# Fitting an antibody Fv to a helical face of a stress responsive A/B barrel domain

This site on the stress responsive A/B barrel domain of Ferrithrix thermotolerans mixes long, charged side chains with exposed leucine, isoleucine and proline. A binder has to cover the nonpolar patches while leaving the neighboring charges either a partner or access to water. All structures and binding outcomes here are a computer model's predictions, not measurements.

Target sequence: MEAPHGGCNDLPDIEPTEKGWAVITHCALFSFQDGTSEEDVRRLSDALSHLPDLIPEIKGFRHGTGANLPTTTSDYGVVVEFESLDDYKIYASHPEHLKAIEQYLKPILKERSAIQFEH

Starting Fv: VH: EVQLLESGGGLVQPGGSLRLSCGASGFTISDESMSWVRQAPQKGLEWVSGIYGDGGLKNYADSVKGRFTISRDNSRNTVYLQMNSLRAEDTAIYYCAKFNFGDEDDDNGYYFDPWGQGTLVTVSS VL: DIVMTQSPDSLAVSLGERATINCKSSQSLLFVEFDKYALAWYQQKPGQPPKVLISWASNRASGVPDRFSGSGSGTDFTLTINSLQAEDVAVYFCQQSNLLPYTFGQGTRLEIK

Modelled complex:
């Protein structure tokens, strides 16, 4: 049985299926421009929160503002999980993903970094 | 038919003001990424300002910050560029353009399309 | 700002031959969310707005002839026009869409030799 994954408000299940855990995890970190308002960040957060409903290939999706711990160096984090590299590529090039980036992220973005890893 | 039509260009003295308009037809601008891009005769293309999505976030090139204001009127399906404190270096053809993301069946997104025909702004004494 | 530099500023190429235009960015155009390069190529003819040819460094836009191709990675990109046609006389621009402000190369004028 495939572990519950990517459902609204669900946490990852420890019960793998024959496909196992998510194969590809994409992580991104953002730093915002000076003067970015809480409302601007909320609009970004809302737009990102809709992506799992629009992009079925997303199997896990977590995001939020930094917790402001002493070691926190970025303002915002995103973690997205996929069952395959091909599914990640579908997400990456998806018009709704690109629209969210252009319309809500880029106008407030100073720096970004990302990594994808398998497991 | 998708179309963008700029208006409001003309001759103005340094320090003056102009307001450019960009009317859209064939699509609704309310949740689109719309930009002004200018082209001077001896200078290439320069992105000037953008207005983004239904939230209406705005951004400006450093060369125009504090002098230019982008806005839109969704009921008129029109984007505006208010240009104040104009300088000789603002002389250019001003284009209105929509940033295109493509669709799921098409991998040719992420560029400006369509563009209007442009409107000429000349800042000269 | 990401500075975009094209070379050459102009070139003349015989009909049916290959034209090559280079574009260099001051920093990587890797669009990390997509794992592609956020670079587009535009053609502009006199009295007209720019018209997109290539997006994502190598993807031809709809309706663009096969003789146009794009390549490159990182900071170095190339537009190639194979078998040049008379209608290809224009100015060509590269443009990065990785970070605001979006920036364009200074343009390359292409003429028939």
């Amino acid at each position: 049985m495939e572990a519950p994954h990517g459902g609204c408000n669900d946490l990852p299940d420890i019960e793998p299926t024959e496909k196992g855990w998510a194969v590809i995890t994409h992580c991104a970190l953002f730093s915002f421009q000076d003067g970015t308002s809480e409302e601007d960040v909320r609009r970004l957060s809302d737009a990102l929160s809709h992506l799992p409903d629009l992009i079925p290939e997303i199997k896990g999706f977590r995001h939020g503002t930094g917790a402001n711990l002493p070691t926190t160096t970025s303002d915002y984090g995103v973690v997205v999980e996929f069952e395959s590299l091909d599914d990640y590529k579908i997400y990456a090039s998806h018009p709704e993903h690109l629209k969210a980036i252009e319309q809500y992220l880029k106008p407030i973005l100073k720096e970004r970094s990302a990594i994808q890893f398998e497991h | 038919e998708v179309q963008l039509l700029e208006s409001g260009g003309g001759l103005v003295q340094p320090g003056g003001s102009l307001r450019l308009s960009c009317g859209a037809s064939g699509f609704t601008i309310s949740d689109e990424s719309m930009s002004w891009v200018r082209q001077a005769p001896q200078k290439g293309l320069e992105w000037v300002s953008g207005i983004y999505g239904d939230g209406g976030l705005k951004n400006y090139a450093d060369s125009v910050k504090g002098r230019f204001t982008i806005s839109r009127d969704n009921s008129r399906n029109t984007v505006y560029l208010q240009m104040n404190s104009l300088r000789a270096e603002d002389t250019a053809i001003y284009y209105c353009a929509k940033f295109n993301f493509g669709d799921e069946d098409d991998d040719n997104g992420y560029y400006f399309d369509p563009w209007g025909q442009g409107t000429l702004v000349t800042v000269s004494s | 700002d990401i500075v975009m530099t094209q070379s050459p500023d102009s070139l003349a190429v015989s009909l049916g031959e290959r034209a090559t235009i280079n574009c260099k960015s001051s920093q990587s155009l890797l669009f990390v969310e997509f794992d592609k390069y956020a670079l587009a190529w535009y053609q502009q003819k006199p009295g007209q707005p720019p018209k997109v040819l290539i997006s994502w460094a190598s993807n031809r836009a709809s309706g663009v002839p096969d003789r146009f191709s794009g390549s490159g990675s990182g900071t170095d990109f190339t537009l190639t026009i194979n078998s040049l046609q008379a209608e290809d006389v224009a100015v060509y621009f590269c443009q990065q869409s990785n970070l605001l402000p979006y920036t364009f190369g200074q343009g390359t004028r292409l003429e028939i030799k």

Numbering is sequential along each chain. Binder residues are marked VH or VL, and unmarked residues belong to the target. Each mutant is made from, and compared with, the parent, meaning the best design so far.

## 1. VL Val32→Thr/Tyr102→Phe

VL Val32→Thr/Tyr102→Phe is predicted to weaken binding sharply. In the parent, VL Val32 rests against Arg112 and Ala114, while VL Tyr102 hydrogen-bonds to Glu102 and touches Lys106. One substitution adds a hydroxyl and the other removes one, but the mutant has no reliable pose, and neither can be singled out.

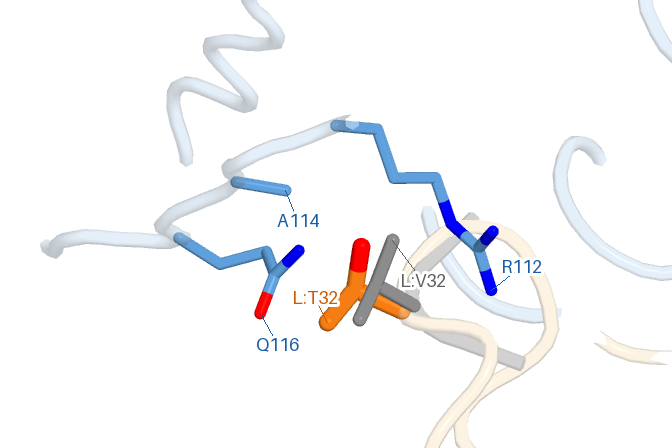
VL Val32→Thr is shown near Arg112, Ala114 and Gln116, with the old side chain gray, the new one orange and target residues blue. In every panel, a dashed line is a polar contact in that particular model; the text goes by what most predictions agree on, which may be fewer bonds.

## 2. VH Gly53→Leu

VH Gly53→Leu gives a much poorer predicted binder. This CDR-H2 glycine only grazes Gln103, and the leucine mutant cannot be placed with confidence. The loop may have little room for a side chain here, or may need glycine's backbone freedom.

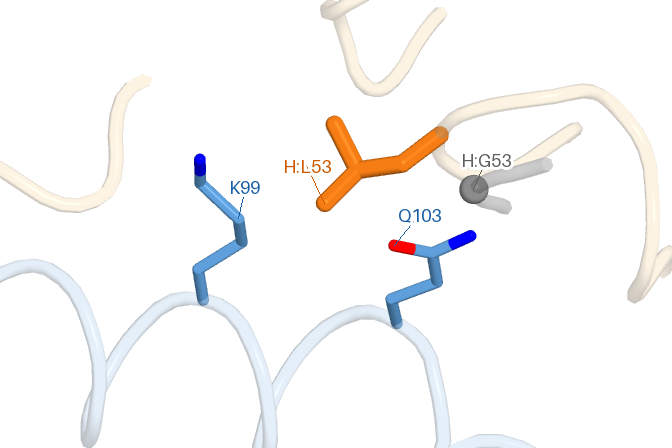
VH Gly53→Leu is shown with Lys99 and Gln103.

## 3. VH Leu57→Tyr

For VH Leu57→Tyr, the predicted effect is strongly negative. The leucine nestles among Asp40, Tyr104 and Pro107. No dependable pose emerges for the mutant, but a longer, rigid ring plausibly fits that space less well than a compact aliphatic group.

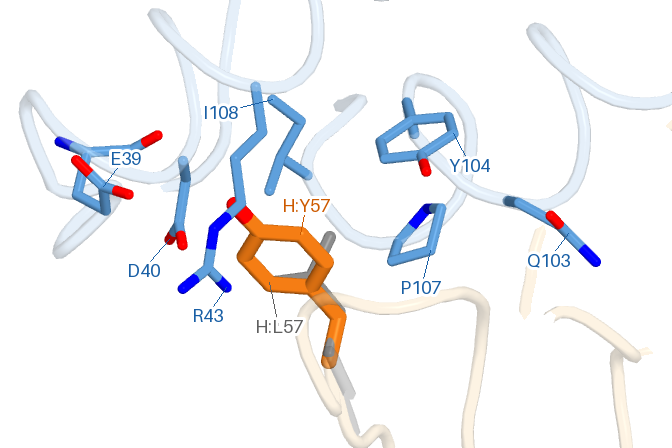
VH Leu57→Tyr is overlaid on the parent's pose, near Asp40, Arg43, Tyr104 and Pro107.

## 4. VH Glu104→Thr and VL Phe31→Lys/Asp35→Glu/Asn98→Tyr

Combining VH Glu104→Thr with VL Phe31→Lys/Asp35→Glu/Asn98→Tyr is predicted to weaken binding greatly. In the parent, VL Phe31 lies against Leu98, Ile101, Lys106 and Arg112, and VL Asn98 hydrogen-bonds to Arg112. VH Glu104 meets Pro95, while VL Asp35 brushes Tyr88. Replacing a ring with a positive charge beside basic residues looks costly, although the accompanying substitutions and an uncertain pose leave the cause open.

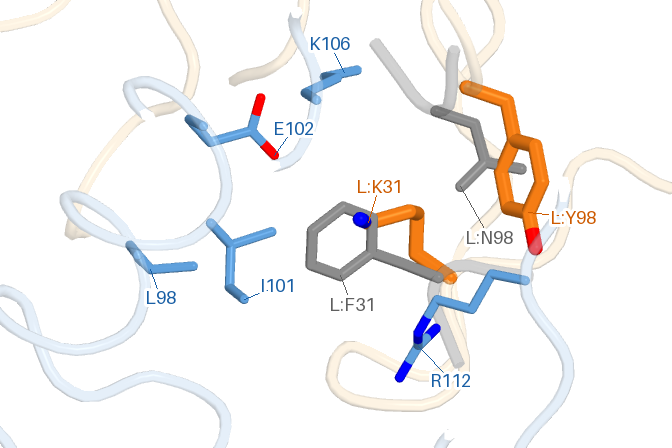
VL Phe31→Lys/Asn98→Tyr is shown with Leu98, Ile101, Lys106 and Arg112.

## 5. VH Tyr52→Trp/Asp54→Glu

The VH Tyr52→Trp/Asp54→Glu mutant is a poorer predicted binder. VH Tyr52 covers Gln103 and Pro107 in the parent, and VH Asp54 hydrogen-bonds to Tyr104. Both replacements are larger and may crowd CDR-H2, but the mutant's placement is too uncertain to tell.

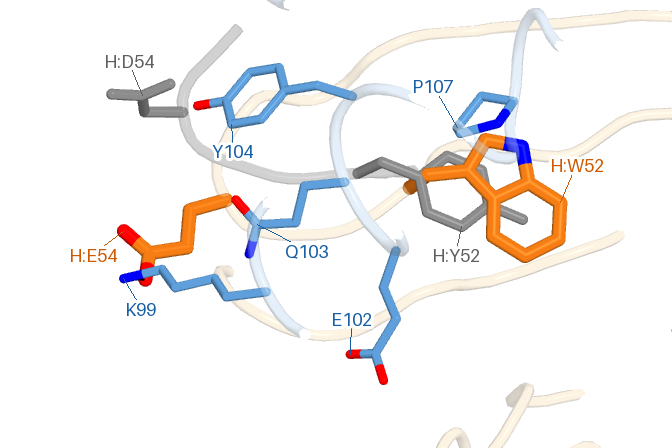
VH Tyr52→Trp/Asp54→Glu is shown near Gln103, Tyr104 and Pro107.

## 6. VL Phe34→Asn

VL Phe34→Asn is predicted to strengthen binding and is carried forward. The phenylalanine contacts Ala92 and Ser93. Asparagine keeps the Ala92 contact, and VL Lys36 now hydrogen-bonds to Ser93, although VL Phe31 loses touch with Arg112. A smaller, polar residue seems to suit this edge, perhaps by leaving the serine accessible.

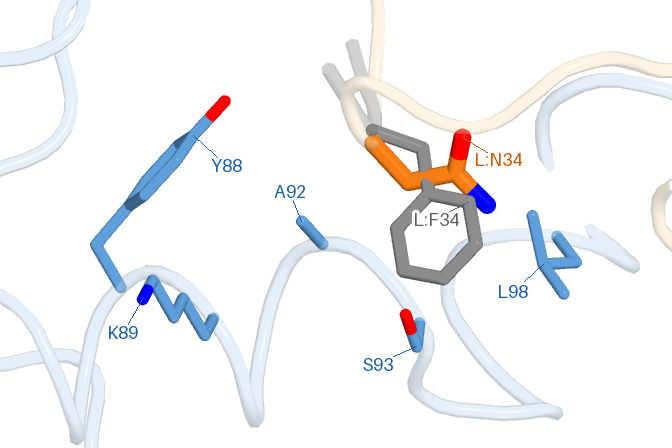
VL Phe34→Asn is shown with Tyr88, Ala92, Ser93 and Leu98.

## 7. VL Tyr102→Gly

VL Tyr102→Gly leaves predicted binding about the same, so the parent stays. The tyrosine's hydrogen bonds to Glu102 and Lys106 disappear, and glycine makes no lasting contact. Elsewhere, VL Asp35 gains a hydrogen bond to Tyr88 and VL Leu100 reaches Pro107. These gains may compensate, and the tyrosine appears dispensable in this parent.

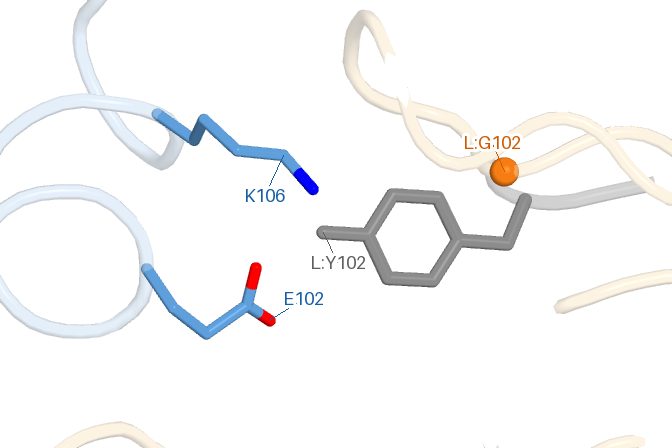
VL Tyr102→Gly is shown with Glu102 and Lys106.

## 8. VH Asp31→Gly

The predicted effect of VH Asp31→Gly is neutral, and it is not kept. The salt bridge to Lys99 goes, while the backbone hydrogen bond to Gln103 survives. That ion pair probably adds little, as is common when water competes for both charges.

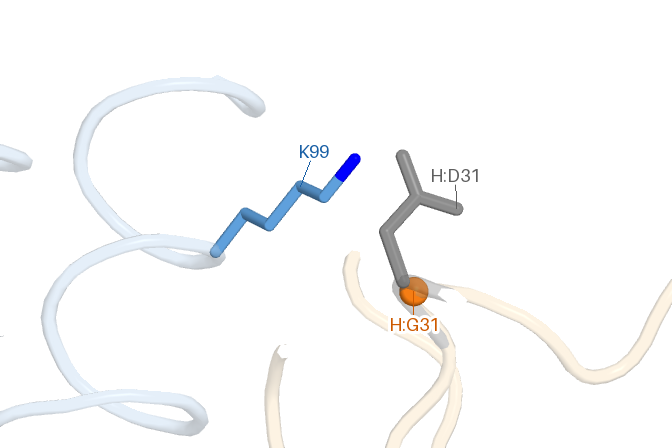
VH Asp31→Gly is shown beside Lys99.

## 9. VL Asn98→Asp

With VL Asn98→Asp, predicted binding is essentially unchanged and the parent stands. The backbone still hydrogen-bonds to Lys106, but the side-chain bond to Arg112 is lost and no salt bridge replaces it. Placing an acid near an arginine does not ensure that they pair.

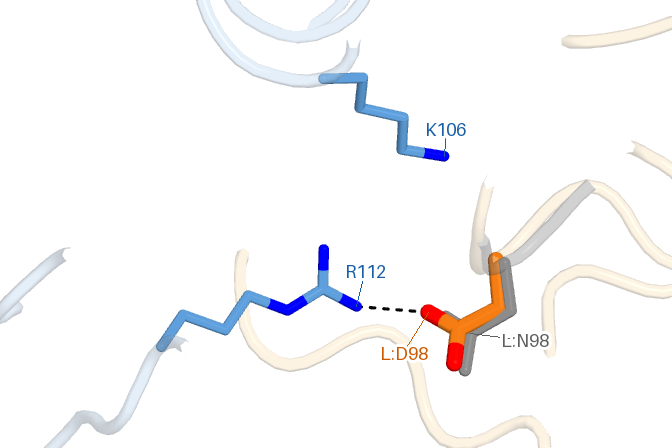
VL Asn98→Asp is shown with Lys106 and Arg112.

## 10. VH Asp31→Glu/Gly56→Lys

VH Asp31→Glu/Gly56→Lys yields a better predicted binder, which becomes the parent. VH Glu31 retains the backbone bond to Gln103 but lacks the Lys99 salt bridge. VH Lys56 lies against Arg43, where glycine had no stable contact, and VH Leu57 picks up Tyr104. Wider coverage around Arg43 could explain the gain despite the like charges, though neither substitution is tested alone.

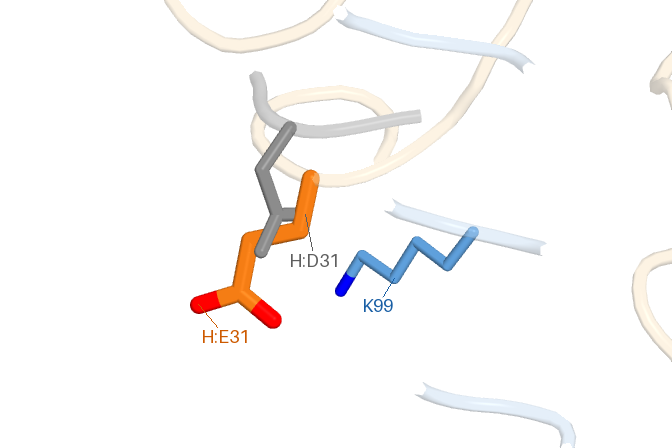
VH Asp31→Glu is shown beside Lys99.

## 11. VH Asp54→Trp/Gly102→Ile and VL Lys36→Gln/Leu100→Val

Together, VH Asp54→Trp/Gly102→Ile and VL Lys36→Gln/Leu100→Val have a large negative predicted effect. VH Trp54 leans on Arg43 and Tyr104 but forfeits the aspartate's salt bridge to Arg43. VL Gln36 loses the hydrogen bond to Ser93. VH Ile102 sits more firmly on Pro95 than glycine does, and VL Val100 preserves the Lys106 contact. The added bulk apparently fails to repay the lost polar pairings, though individual costs cannot be separated.

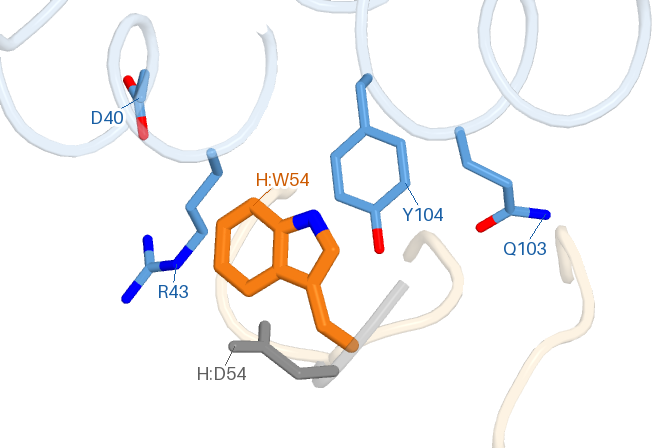
VH Asp54→Trp is shown with Asp40, Arg43, Gln103 and Tyr104.

## 12. VH Gly53→Thr

VH Gly53→Thr is predicted to weaken binding. Glycine only skims Gln103 and Tyr104, whereas threonine presses on both and hydrogen-bonds to Gln103. However, VH Leu57 comes away from Asp40 and Tyr104, and VH Phe101 shifts from Gln103 toward Pro95 and Leu98. Taken with the leucine mutant, this suggests that a side chain here disturbs the seating of CDR-H2.

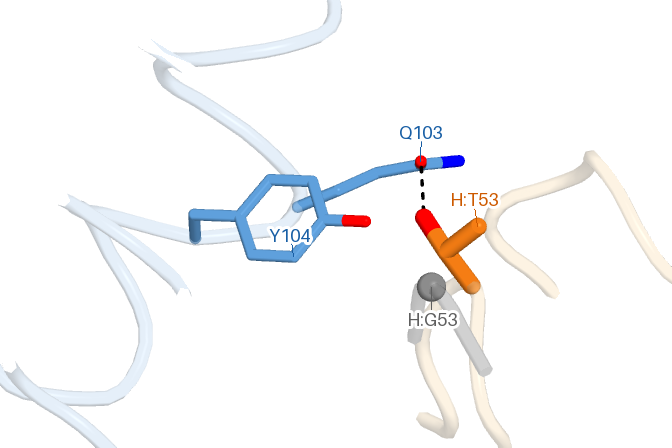
VH Gly53→Thr is shown with Gln103 and Tyr104.

## 13. VH Tyr110→Phe

VH Tyr110→Phe makes no appreciable difference to predicted binding and is not adopted. The ring stays on Leu98, leaves Glu102, and exchanges its hydrogen bond to Lys106 for a packing contact. The hydroxyl therefore seems optional.

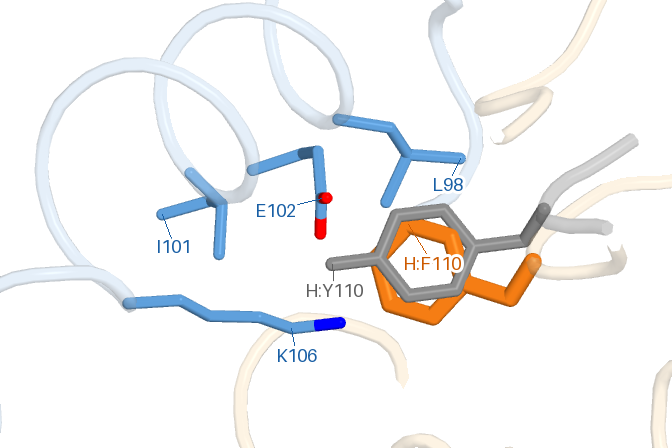
VH Tyr110→Phe is shown with Leu98, Ile101, Glu102 and Lys106.

## 14. VH Phe101→Tyr

The predicted effect of VH Phe101→Tyr is positive, making this mutant the parent. The ring remains against Lys99 and Glu102, and its contact with Gln103 becomes a hydrogen bond. VH Glu32 also gains a salt bridge to Lys99, while VL Tyr102 loses its bond to Lys106. The hydroxyl plausibly helps by adding a polar partner without sacrificing the ring's coverage of the helix.

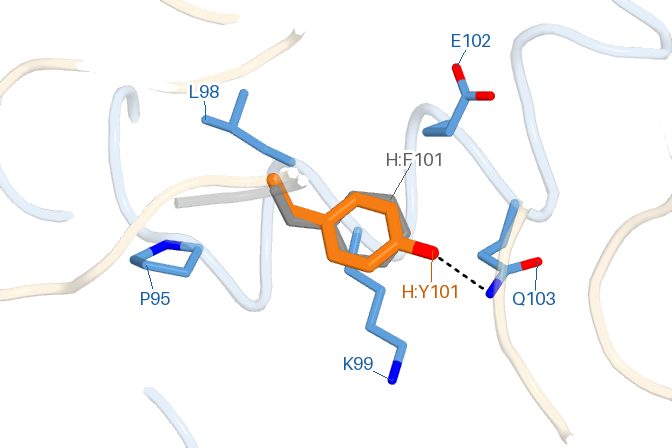
VH Phe101→Tyr is shown near Lys99, Glu102 and Gln103.

## 15. VH Tyr52→Asn/Lys56→Tyr/Glu104→Tyr and VL Tyr102→Glu

VH Tyr52→Asn/Lys56→Tyr/Glu104→Tyr with VL Tyr102→Glu is predicted to strengthen binding, and all four substitutions are carried forward. VH Asn52 gives up Pro107 but hydrogen-bonds to the Gln103 backbone. VH Tyr56 extends the lysine's Arg43 contact across Glu39 and Asp40, with a hydrogen bond to Asp40. VH Tyr104 covers His94 and Pro95 without the glutamate's bond to His94. VL Glu102 trades the tyrosine's contacts with the target's Glu102 for a salt bridge to Lys106. Broader coverage and better charge pairing are both plausible contributors, but the credit belongs to the set.

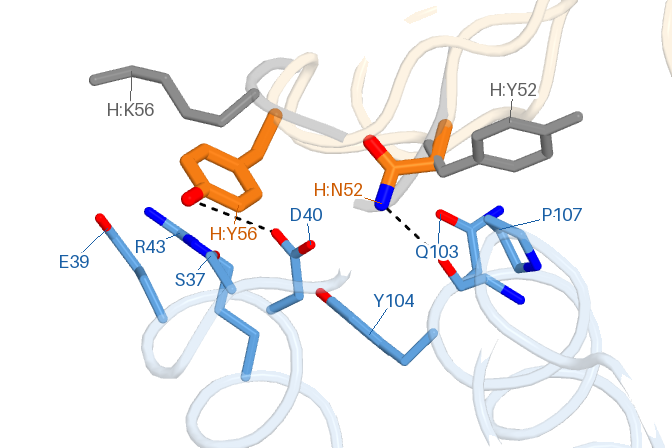
VH Tyr52→Asn/Lys56→Tyr is shown near Glu39, Asp40, Arg43, Gln103 and Pro107.

## 16. VH Glu31→Asn/Tyr110→Val and VL Phe31→Tyr/Ser97→Tyr

The mutant carrying VH Glu31→Asn/Tyr110→Val and VL Phe31→Tyr/Ser97→Tyr is a poorer predicted binder. VH Tyr110 both covers and hydrogen-bonds to Leu98 and Glu102, whereas valine hardly reaches Leu98. VH Asn31 has a backbone bond to Gln103 in place of this parent's Lys99 salt bridge. VL Tyr31 holds Ile101 but loses Arg112, and VL Tyr97 keeps the backbone bond to Lys106. Since phenylalanine is tolerated at VH 110, losing that ring is a reasonable but unproven explanation.

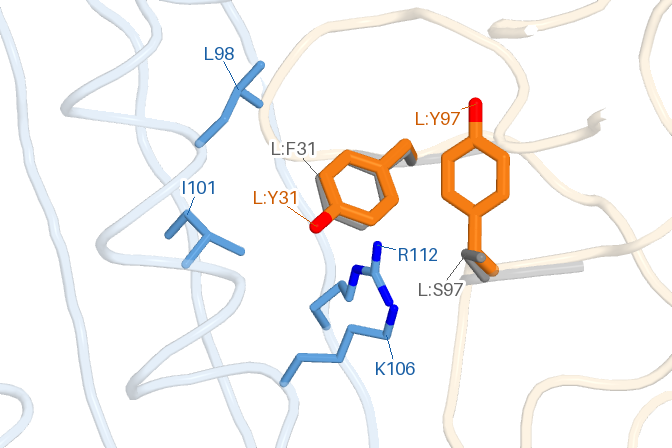
VL Phe31→Tyr/Ser97→Tyr is shown with Leu98, Ile101, Lys106 and Arg112.

## The final design and what this target wants

Mutant 15 is the best overall, a far better predicted binder than the starting Fv, with a confidently modelled interface. It differs from the start by VH Asp31→Glu/Tyr52→Asn/Gly56→Tyr/Phe101→Tyr/Glu104→Tyr and VL Phe34→Asn/Tyr102→Glu.

Final Fv: VH: EVQLLESGGGLVQPGGSLRLSCGASGFTISEESMSWVRQAPQKGLEWVSGINGDGYLKNYADSVKGRFTISRDNSRNTVYLQMNSLRAEDTAIYYCAKFNYGDYDDDNGYYFDPWGQGTLVTVSS VL: DIVMTQSPDSLAVSLGERATINCKSSQSLLFVENDKYALAWYQQKPGQPPKVLISWASNRASGVPDRFSGSGSGTDFTLTINSLQAEDVAVYFCQQSNLLPETFGQGTRLEIK

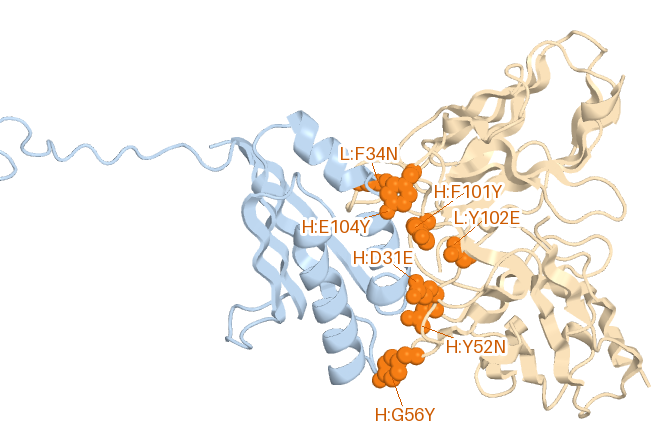
The final complex is shown with the target pale blue, the binder pale orange and side chains that differ from the start as orange spheres.

The predictions favor aromatic cover over the stretch from Leu98 to Gln103: tyrosine at VH 101, tyrosine or phenylalanine at VH 110, and probably phenylalanine at VL 31. Beside Ala92, they prefer a small, polar asparagine at VL 34. Only VH Tyr101 and VL Asn34 show gains as single substitutions.

Around this center, the favored design sets acids against basic residues, with VH Asp54 at Arg43, VL Glu33 at Arg112 and VL Glu102 at Lys106. It also places VH Asn52 at the Gln103 backbone, VH Tyr56 over Asp40 and VH Tyr104 over Pro95, though none of these choices is tested alone. The original side chains at VH 31 and VL 102 can each be removed at little predicted cost.

The clearest things to avoid are a side chain at VH Gly53 and tyrosine in place of VH Leu57. Combined mutants also argue, less directly, against extra bulk at VH 52 and VH 54, a positive charge at VL 31, and a small residue at VH 110.